# Pairing a minibinder with the strands of a metallo-beta-lactamase domain

An exposed strand poses a double chemical problem: its backbone needs hydrogen-bond partners, while its side chains need neighbours of suitable shape and polarity. This site, on a metallo-beta-lactamase domain-containing protein from a Candidatus Bathyarchaeota archaeon, presented strands that mixed hydrophobic and charged residues.

Target sequence: MVKLKFMGGTHEVGRNAVLLDSGGANLLLDYGVKIGDKPKFPGHIRAKDVDGIIVSHAHLDHSGGVPQFYLREEKPTFATPVTIEVMRVLIRDMIKLSGYWLPFEYIEFESMLRHRKDLAYGEKVQLKNGGFSLLNAGQIPGSAMIDLKTVGKRILYT

Starting 93-residue minibinder: DNELANVPFNLPEELQNYQVVAIQNGKKIYLIPVDRDGDDDVTVTLDGDELTIKFSSKKGTRKVILNEKDIEDVSDASFFKNRKKLVKKAAKQ

Folding the sequences together gives this model.
């Protein structure tokens, strides 16, 4: 059985997050932020309930909430190298401009970077019941679709 | 807004405001909605050949089963244009 829970985009635009129960691992696909007057995040997820995070795009509506998971956890974040480099710029700027309102600081983002796993397009990551890789999404440099196989199913997050 | 903007074709009306995640189960490809406007909690479960989208709110729960819709009917909508090409490529692996 495969289960997806849509944590952000189903209630408000601009905060992408999908929690995937892959039958052996809980994977978080993006965790964005909408800045507005006050930053708004996707539905709450306990960091201990996430085994890994995959970031498809560096844009803040896909990535901007990810540092929140590094207050006390050391789980991996997977992304293309270009996505990581663009995140360094965007998230640093967000913290400089809106840091008072954020539930994390730059040190949490640095912790995410220390636990990151850079993936080339097509590079396979093994999971208990399958694996995943990042495919070129084609719109911006570094952007990816997530191609995941588990328990005889295949999921393409675009 | 694009004046040549396309409207999603062949999607059930319950799903019109969604971006789509593709799931392959054997030869079937399901398009799963993301990023919709509304008050419902959304959970998608694939168990065997049955895809269930559960919408839950204070008003109740409803179910949508997508395996009755041919995703090929949505191929002409520009909303899904690039995603469908990539889904077909990934499905051949």
């Amino acid at each position: 059985m495969v289960k997806l829970k849509f944590m952000g985009g189903t209630h408000e635009v601009g905060r992408n997050a999908v929690l995937l129960d892959s039958g052996g691992a809980n994977l978080l696909l993006d965790y964005g932020v909408k800045i507005g007057d006050k930053p708004k995040f996707p539905g709450h997820i306990r960091a201990k309930d996430v085994d890994g995070i995959i970031v498809s795009h560096a844009h803040l509506d896909h990535s901007g909430g990810v540092p929140q998971f590094y207050l006390r956890e050391e789980k991996p974040t997977f992304a293309t190298p270009v996505t990581i480099e663009v995140m360094r710029v965007l998230i640093r700027d967000m913290i400089k401009l809106s840091g008072y309102w954020l539930p994390f600081e730059y040190i949490e983002f640095e912790s995410m970077l220390r636990h990151r796993k850079d993936l080339a397009y097509g590079e396979k990551v093994q999971l208990k019941n399958g694996g995943f890789s990042l495919l070129n999404a084609g719109q911006i440099p570094g952007s990816a679709m997530i191609d995941l196989k588990t328990v005889g199913k295949r999921i393409l997050y675009t | 807004d694009n004046e040549l903007a396309n409207v999603p074709f062949n999607l059930p009306e319950e799903l019109q405001n969604y971006q789509v995640v593709a799931i392959q189960n054997g030869k079937k490809i399901y398009l799963i909605p993301v990023d919709r406007d509304g008050d419902d909690d959304v959970t998608v479960t694939l168990d065997g050949d049955e895809l269930t989208i559960k919408f839950s709110s204070k008003k109740g729960t409803r179910k949508v089963i997508l395996n009755e819709k041919d995703i090929e009917d949505v191929s002409d909508a520009s909303f899904f244009k690039n995603r469908k090409k990539l889904v077909k490529k990934a499905a051949k692996q």

All structures and binding changes here were computed by a model that judged predicted interfaces, and none was measured.

Initially, binder strand 1 paired with target R154 and L156, and strand 3 with target V2, L4 and F6. Below, residues belong to the binder unless marked as the target's.

## Trial 1: I32W+V44Y+T45Y

I32W+V44Y+T45Y gave a poorer predicted binder than the start, which remained the running best. In strand 3, V44 had rested against target L4 and F6, and T45 against target M1; I32 in strand 2 had no lasting contact. The variant could not be placed reliably, so crowding by the larger rings was only a possibility.

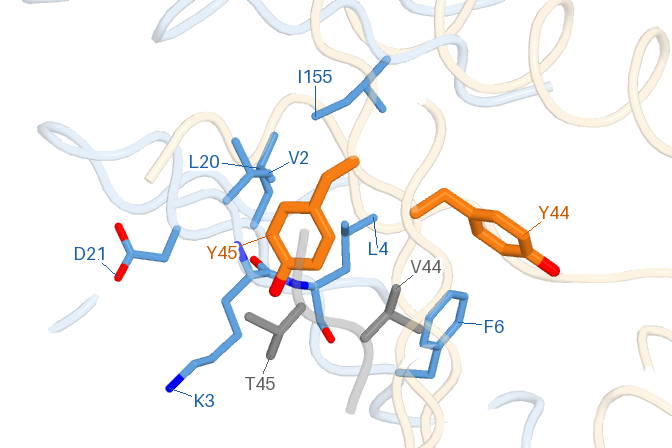
V44Y+T45Y on the earlier pose near target K3, L4 and F6, with old side chains gray, new ones orange and target residues blue. The close-ups each come from a single predicted structure, whose polar contacts are dashed; the discussion ignores those that don't recur across predictions.

## Trial 2: D37E

With D37E, computed binding went up, making this the running best. The longer loop side chain kept its charge and traded a glancing contact with target T10 for one with target H11. Elsewhere, P8 settled against target M145 and T158, which may have mattered more.

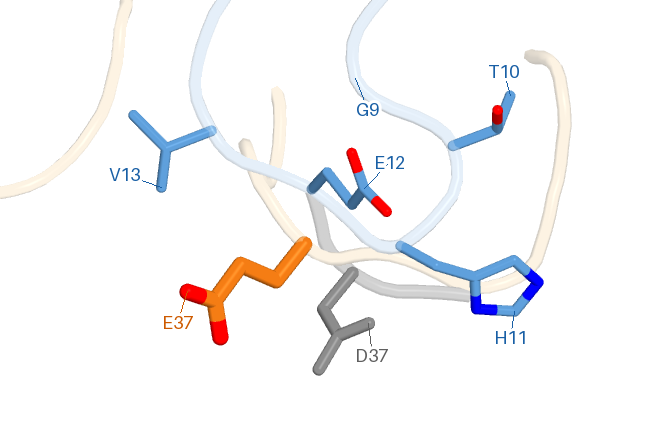
D37E beside target T10, H11 and V13.

## Trial 3: I23D

I23D made predicted binding far weaker and was dropped. I23 in strand 1 had lain against target I155, and the variant had no dependable placement. Putting a charge at this hydrophobic contact probably carried a cost for shedding water.

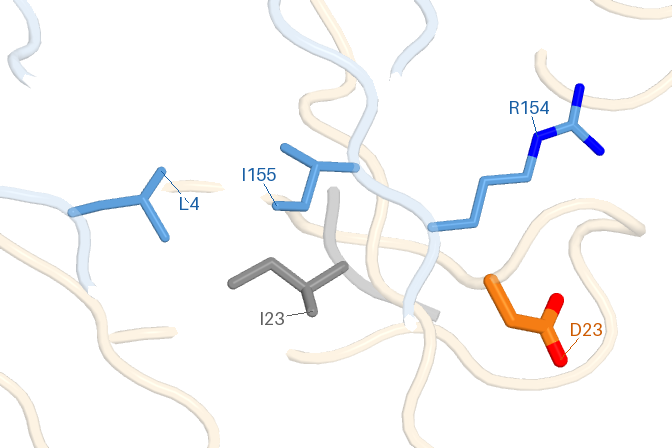
I23D on the earlier pose near target L4, R154 and I155.

## Trial 4: D1G+F9Y+R83F

D1G+F9Y+R83F produced a far better predicted binder, which became the running best. G1 gave up a salt bridge to target R154. Previously unengaged positions joined in: loop Y9 made backbone hydrogen bonds with target N136 and A137 and leaned on target M145, while F83 in helix 2 covered target L156 and T158, a surface plausibly better suited to a ring than a charge.

The binder also shifted, bringing A5 against target Y121 and letting the backbones of A5 and N6, in helix 1, bond to target N136. No replacement could be credited alone.

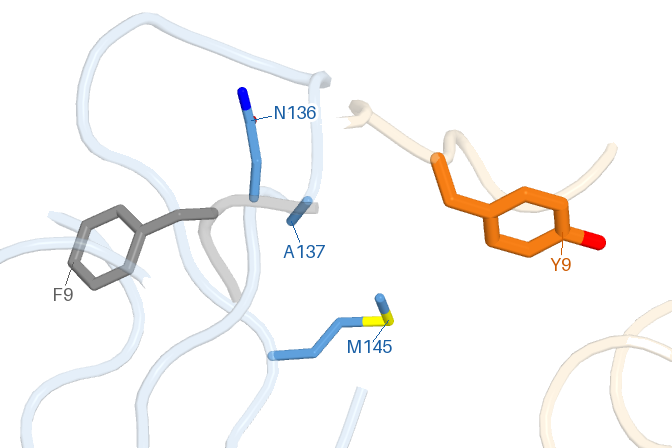
F9Y near target N136, A137 and M145, with the old binder laid onto the new pose.

## Trial 5: T43F+V44Y

Computed binding fell sharply with T43F+V44Y, and neither was kept. In strand 3, T43 had touched target K3, and V44 had paired with target L4. As in trial 1, no trustworthy arrangement emerged. The shared V44Y suggested limited room for a ring, though it was not isolated.

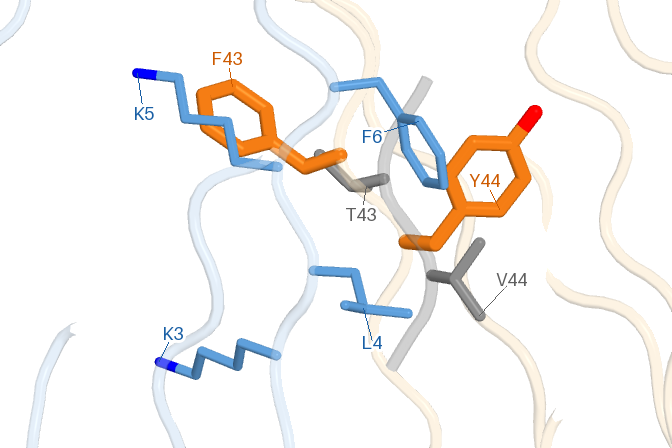
T43F+V44Y beside target K3, L4, K5 and F6.

## Trial 6: Q19S

Q19S left the design far less likely to bind, by the model, and was discarded. Q19 in strand 1 had reached target F6 and Y157; the shorter serine held neither. The binder shifted, and helix 1 lost target Y121 and N136. That rearrangement, in this sequence background, may have cost more than the local loss.

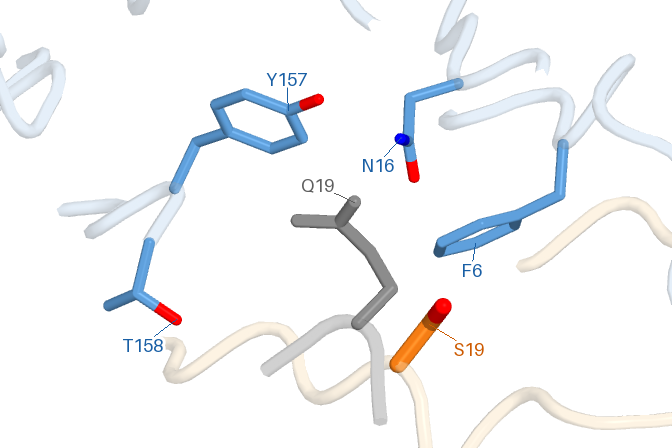
Q19S near target F6, N16 and Y157.

## Trial 7: L11S+Q16M+V20A

Predicted binding was much weaker for L11S+Q16M+V20A, so the running best stood. Among the loop residues, S11 lost a faint contact with target T158, and M16 exchanged a hydrogen bond to target Q139 for nonpolar contact with target A137 and M145. A20 in strand 1 preserved backbone bonding to target T158. The pose moved and helix 1 again let go, a possible cause.

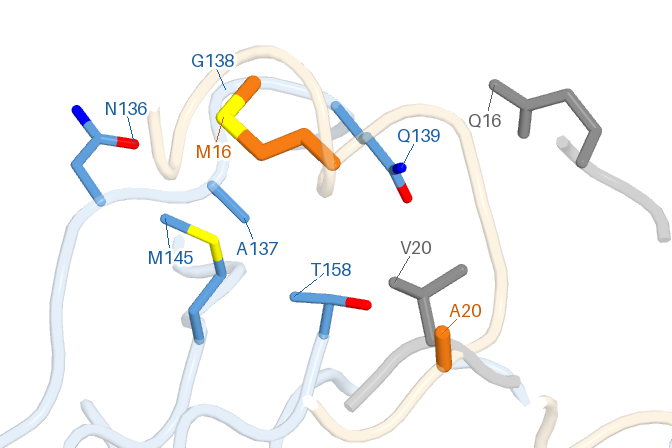
Q16M+V20A with target A137, Q139, M145 and T158.

## Trial 8: Q19N+R36K+F80Y

Q19N+R36K+F80Y was a far poorer predicted binder and was set aside. N19 left target F6 and Y157 to hydrogen-bond with target N16, while loop K36 lost arginine's bond to that residue. In helix 2, Y80 abandoned target L135 and L156, perhaps because its hydroxyl suited leucines poorly. Helix 1 also lost its contacts, leaving several candidate causes.

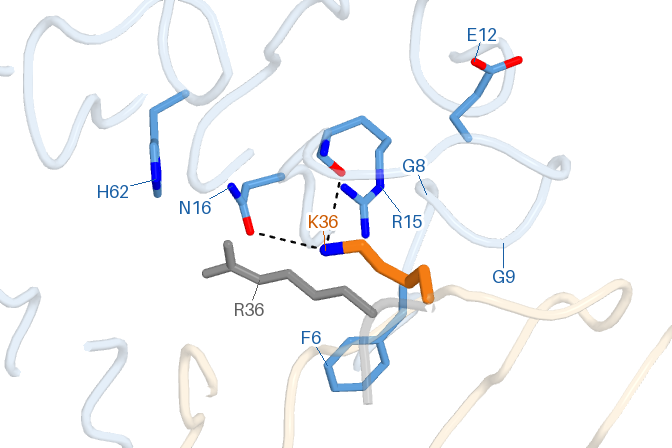
R36K near target G9, E12 and N16.

## Trial 9: L4I+N10E

L4I+N10E strengthened predicted binding and became the running best. Position 4 in helix 1 had no persistent contact before or after. Loop N10 had touched target G138 and bonded to the backbone of target Q139; E10 simply lay against the latter. R36 gained target V13, while V44 and G48 lost contacts. These exchanges did not clearly explain the gain.

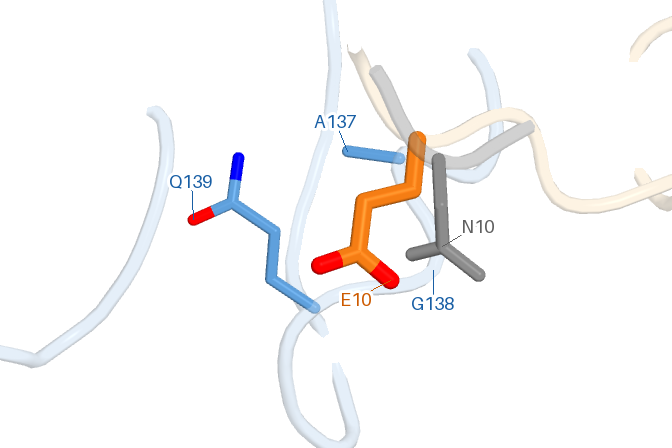
N10E beside target A137, G138 and Q139.

## Trial 10: Y9E+R36Y

With Y9E+R36Y, computed binding went down steeply, and the pair was rejected. E9 lost the backbone bond to target N136 and the contact with target M145, an unlikely partner for a carboxylate. Y36 met target T10 instead of target V13 and N16. The binder shifted and helix 1 lost its hold on target Y121 and N136.

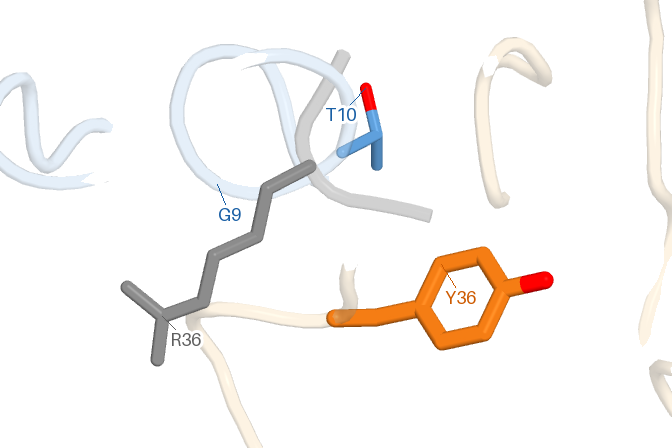
R36Y near target G9 and T10, with the old binder laid onto the new pose.

## Trial 11: N2D+Q19S

N2D+Q19S left predicted binding about the same, and the running best stayed. Position 2 in helix 1 still only grazed target G122. S19 lost target Y157 but retained target F6 and hydrogen-bonded to target N16. Unlike in trial 6, the helix 1 contacts survived, which may explain the tolerance.

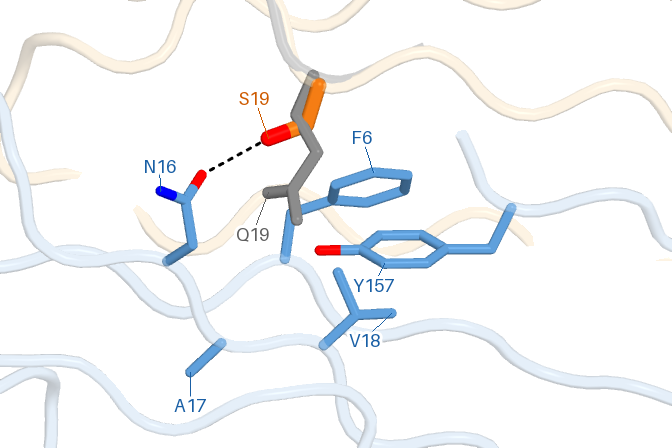
Q19S beside target F6, N16 and Y157.

## Trial 12: A5F+Q24Y+D39S

By the model, A5F+Q24Y+D39S was much less likely to bind, and it was not retained. A5 had fitted against target Y121, Q24 in strand 1 had paired with target R154, and loop D39 had touched target G9 and H11. Phenylalanine may have overfilled alanine's space, but without a credible pose the cause remained open.

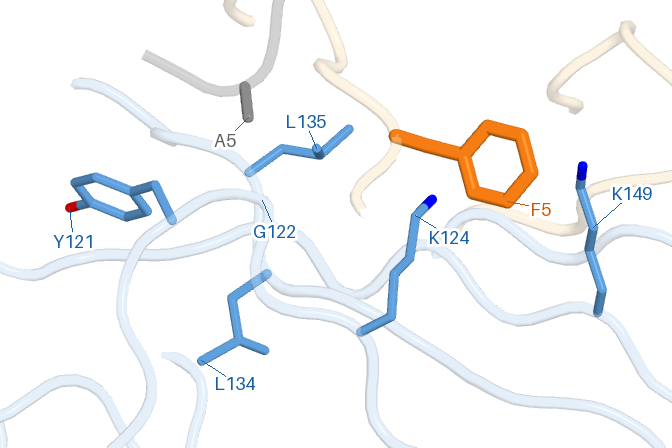
A5F on the earlier pose near target Y121, G122 and L135.

## Trial 13: D39L+L46V+G48P

D39L+L46V+G48P lowered computed binding and was dropped. L39 swapped contacts with target G9 and H11 for a backbone bond to target T10. V46 in strand 3 maintained its contacts with target V2 and K153, and loop P48 still brushed the latter. Losses elsewhere, at target M1, V13 and Y157, may have contributed.

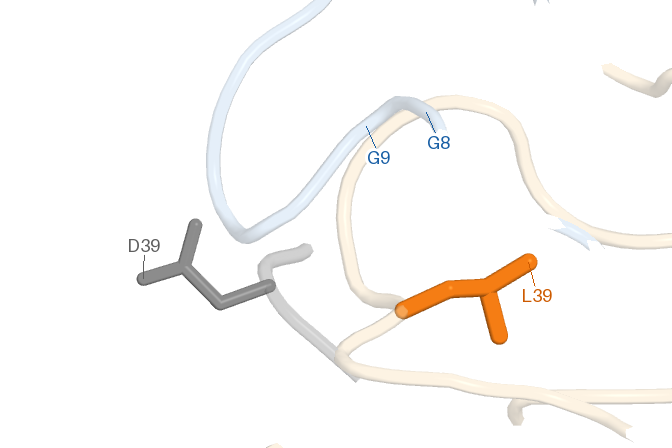
D39L near target G8 and G9, with the old binder laid onto the new pose.

## Trial 14: N25Q+D39Q

Predicted binding became far weaker with N25Q+D39Q, leaving the running best in place. Q25 in strand 1 still touched target K153 but no longer hydrogen-bonded to it. Q39 lost target G9 and merely skimmed target H11. Both side chains had grown, suggesting that reach, and perhaps the charge at 39, mattered.

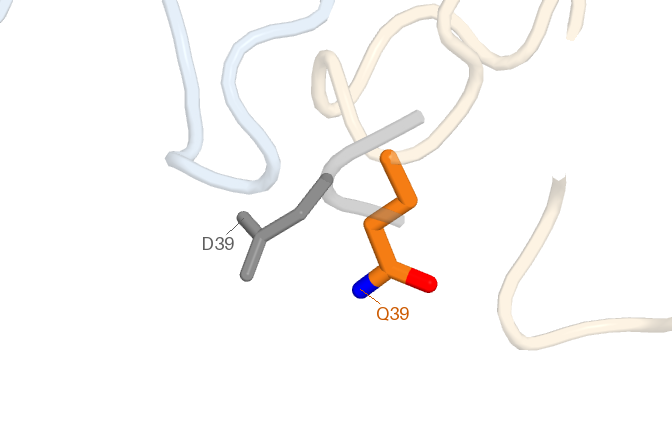
D39Q with the old binder laid onto the new pose and no target residue close enough to draw.

## Trial 15: Q19S

Q19S alone made essentially no difference to computed binding and was not adopted. Serine kept target F6 while losing the contact and hydrogen bond with target Y157. That bond therefore appeared dispensable in this background, although the same replacement had been costly before L4I+N10E.

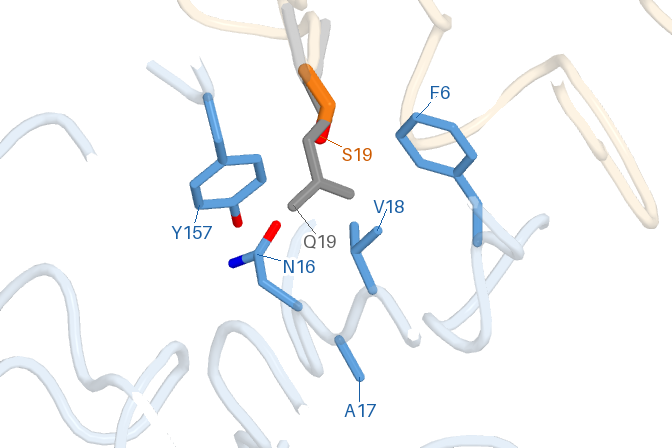
Q19S with target F6, N16 and Y157.

## Trial 16: D41F+F80I

D41F+F80I yielded a much poorer predicted binder and was discarded. Loop F41 lay against target K5 and M7 but could not reproduce aspartate's salt bridge to target K5 or its hydrogen bond to the backbone of target G8. I80 kept target L135 but exchanged target R154 and L156 for target M145. Either change could have been responsible.

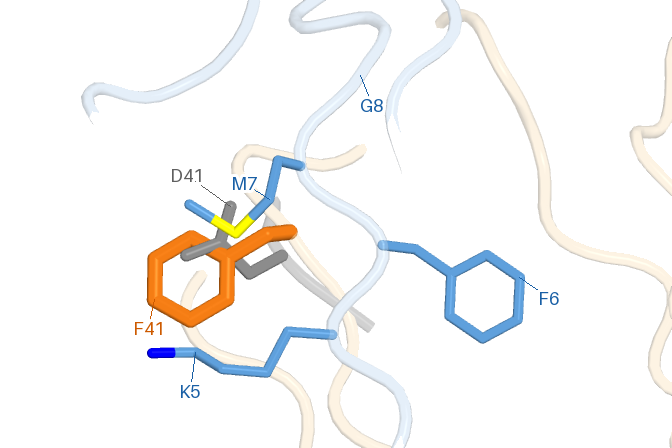
D41F beside target K5, M7 and G8.

## The overall best design

The trial 9 design, carrying D1G+L4I+F9Y+N10E+D37E+R83F, was a far better predicted binder than the start, with a confidently modelled interface.

Final sequence: GNEIANVPYELPEELQNYQVVAIQNGKKIYLIPVDREGDDDVTVTLDGDELTIKFSSKKGTRKVILNEKDIEDVSDASFFKNFKKLVKKAAKQ

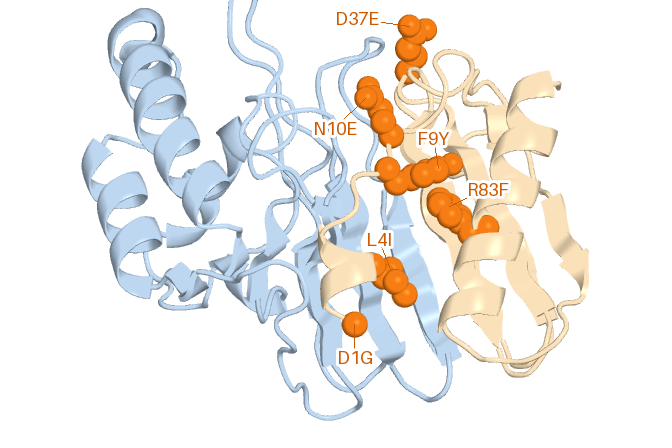
The final complex, with the target pale blue, the binder pale orange and side chains that differ from the start as orange spheres.

## What this target wants from a binder

The predictions favored backbone pairing through V20, A22 and Q24 along target R154 to T158, and through V42, V44 and L46 along target V2 to F6, with aliphatic side chains at 23 and 44. They also favored aromatic rings at 80 and 83 over target L156, and a small A5 with an aromatic Y9 around target N136. Every variant modelled as losing the helix 1 bonds to that residue fared far worse.

Preferred designs kept specific polar partners: N25 for target K153, R36 for target N16, D39 near target H11, and D41 for target K5. The predictions disfavored aspartate at 23, bulky rings in strand 3 and replacement of those polar partners, while serine at 19 depended on the background. Most of these preferences came from combined replacements and remain inferences.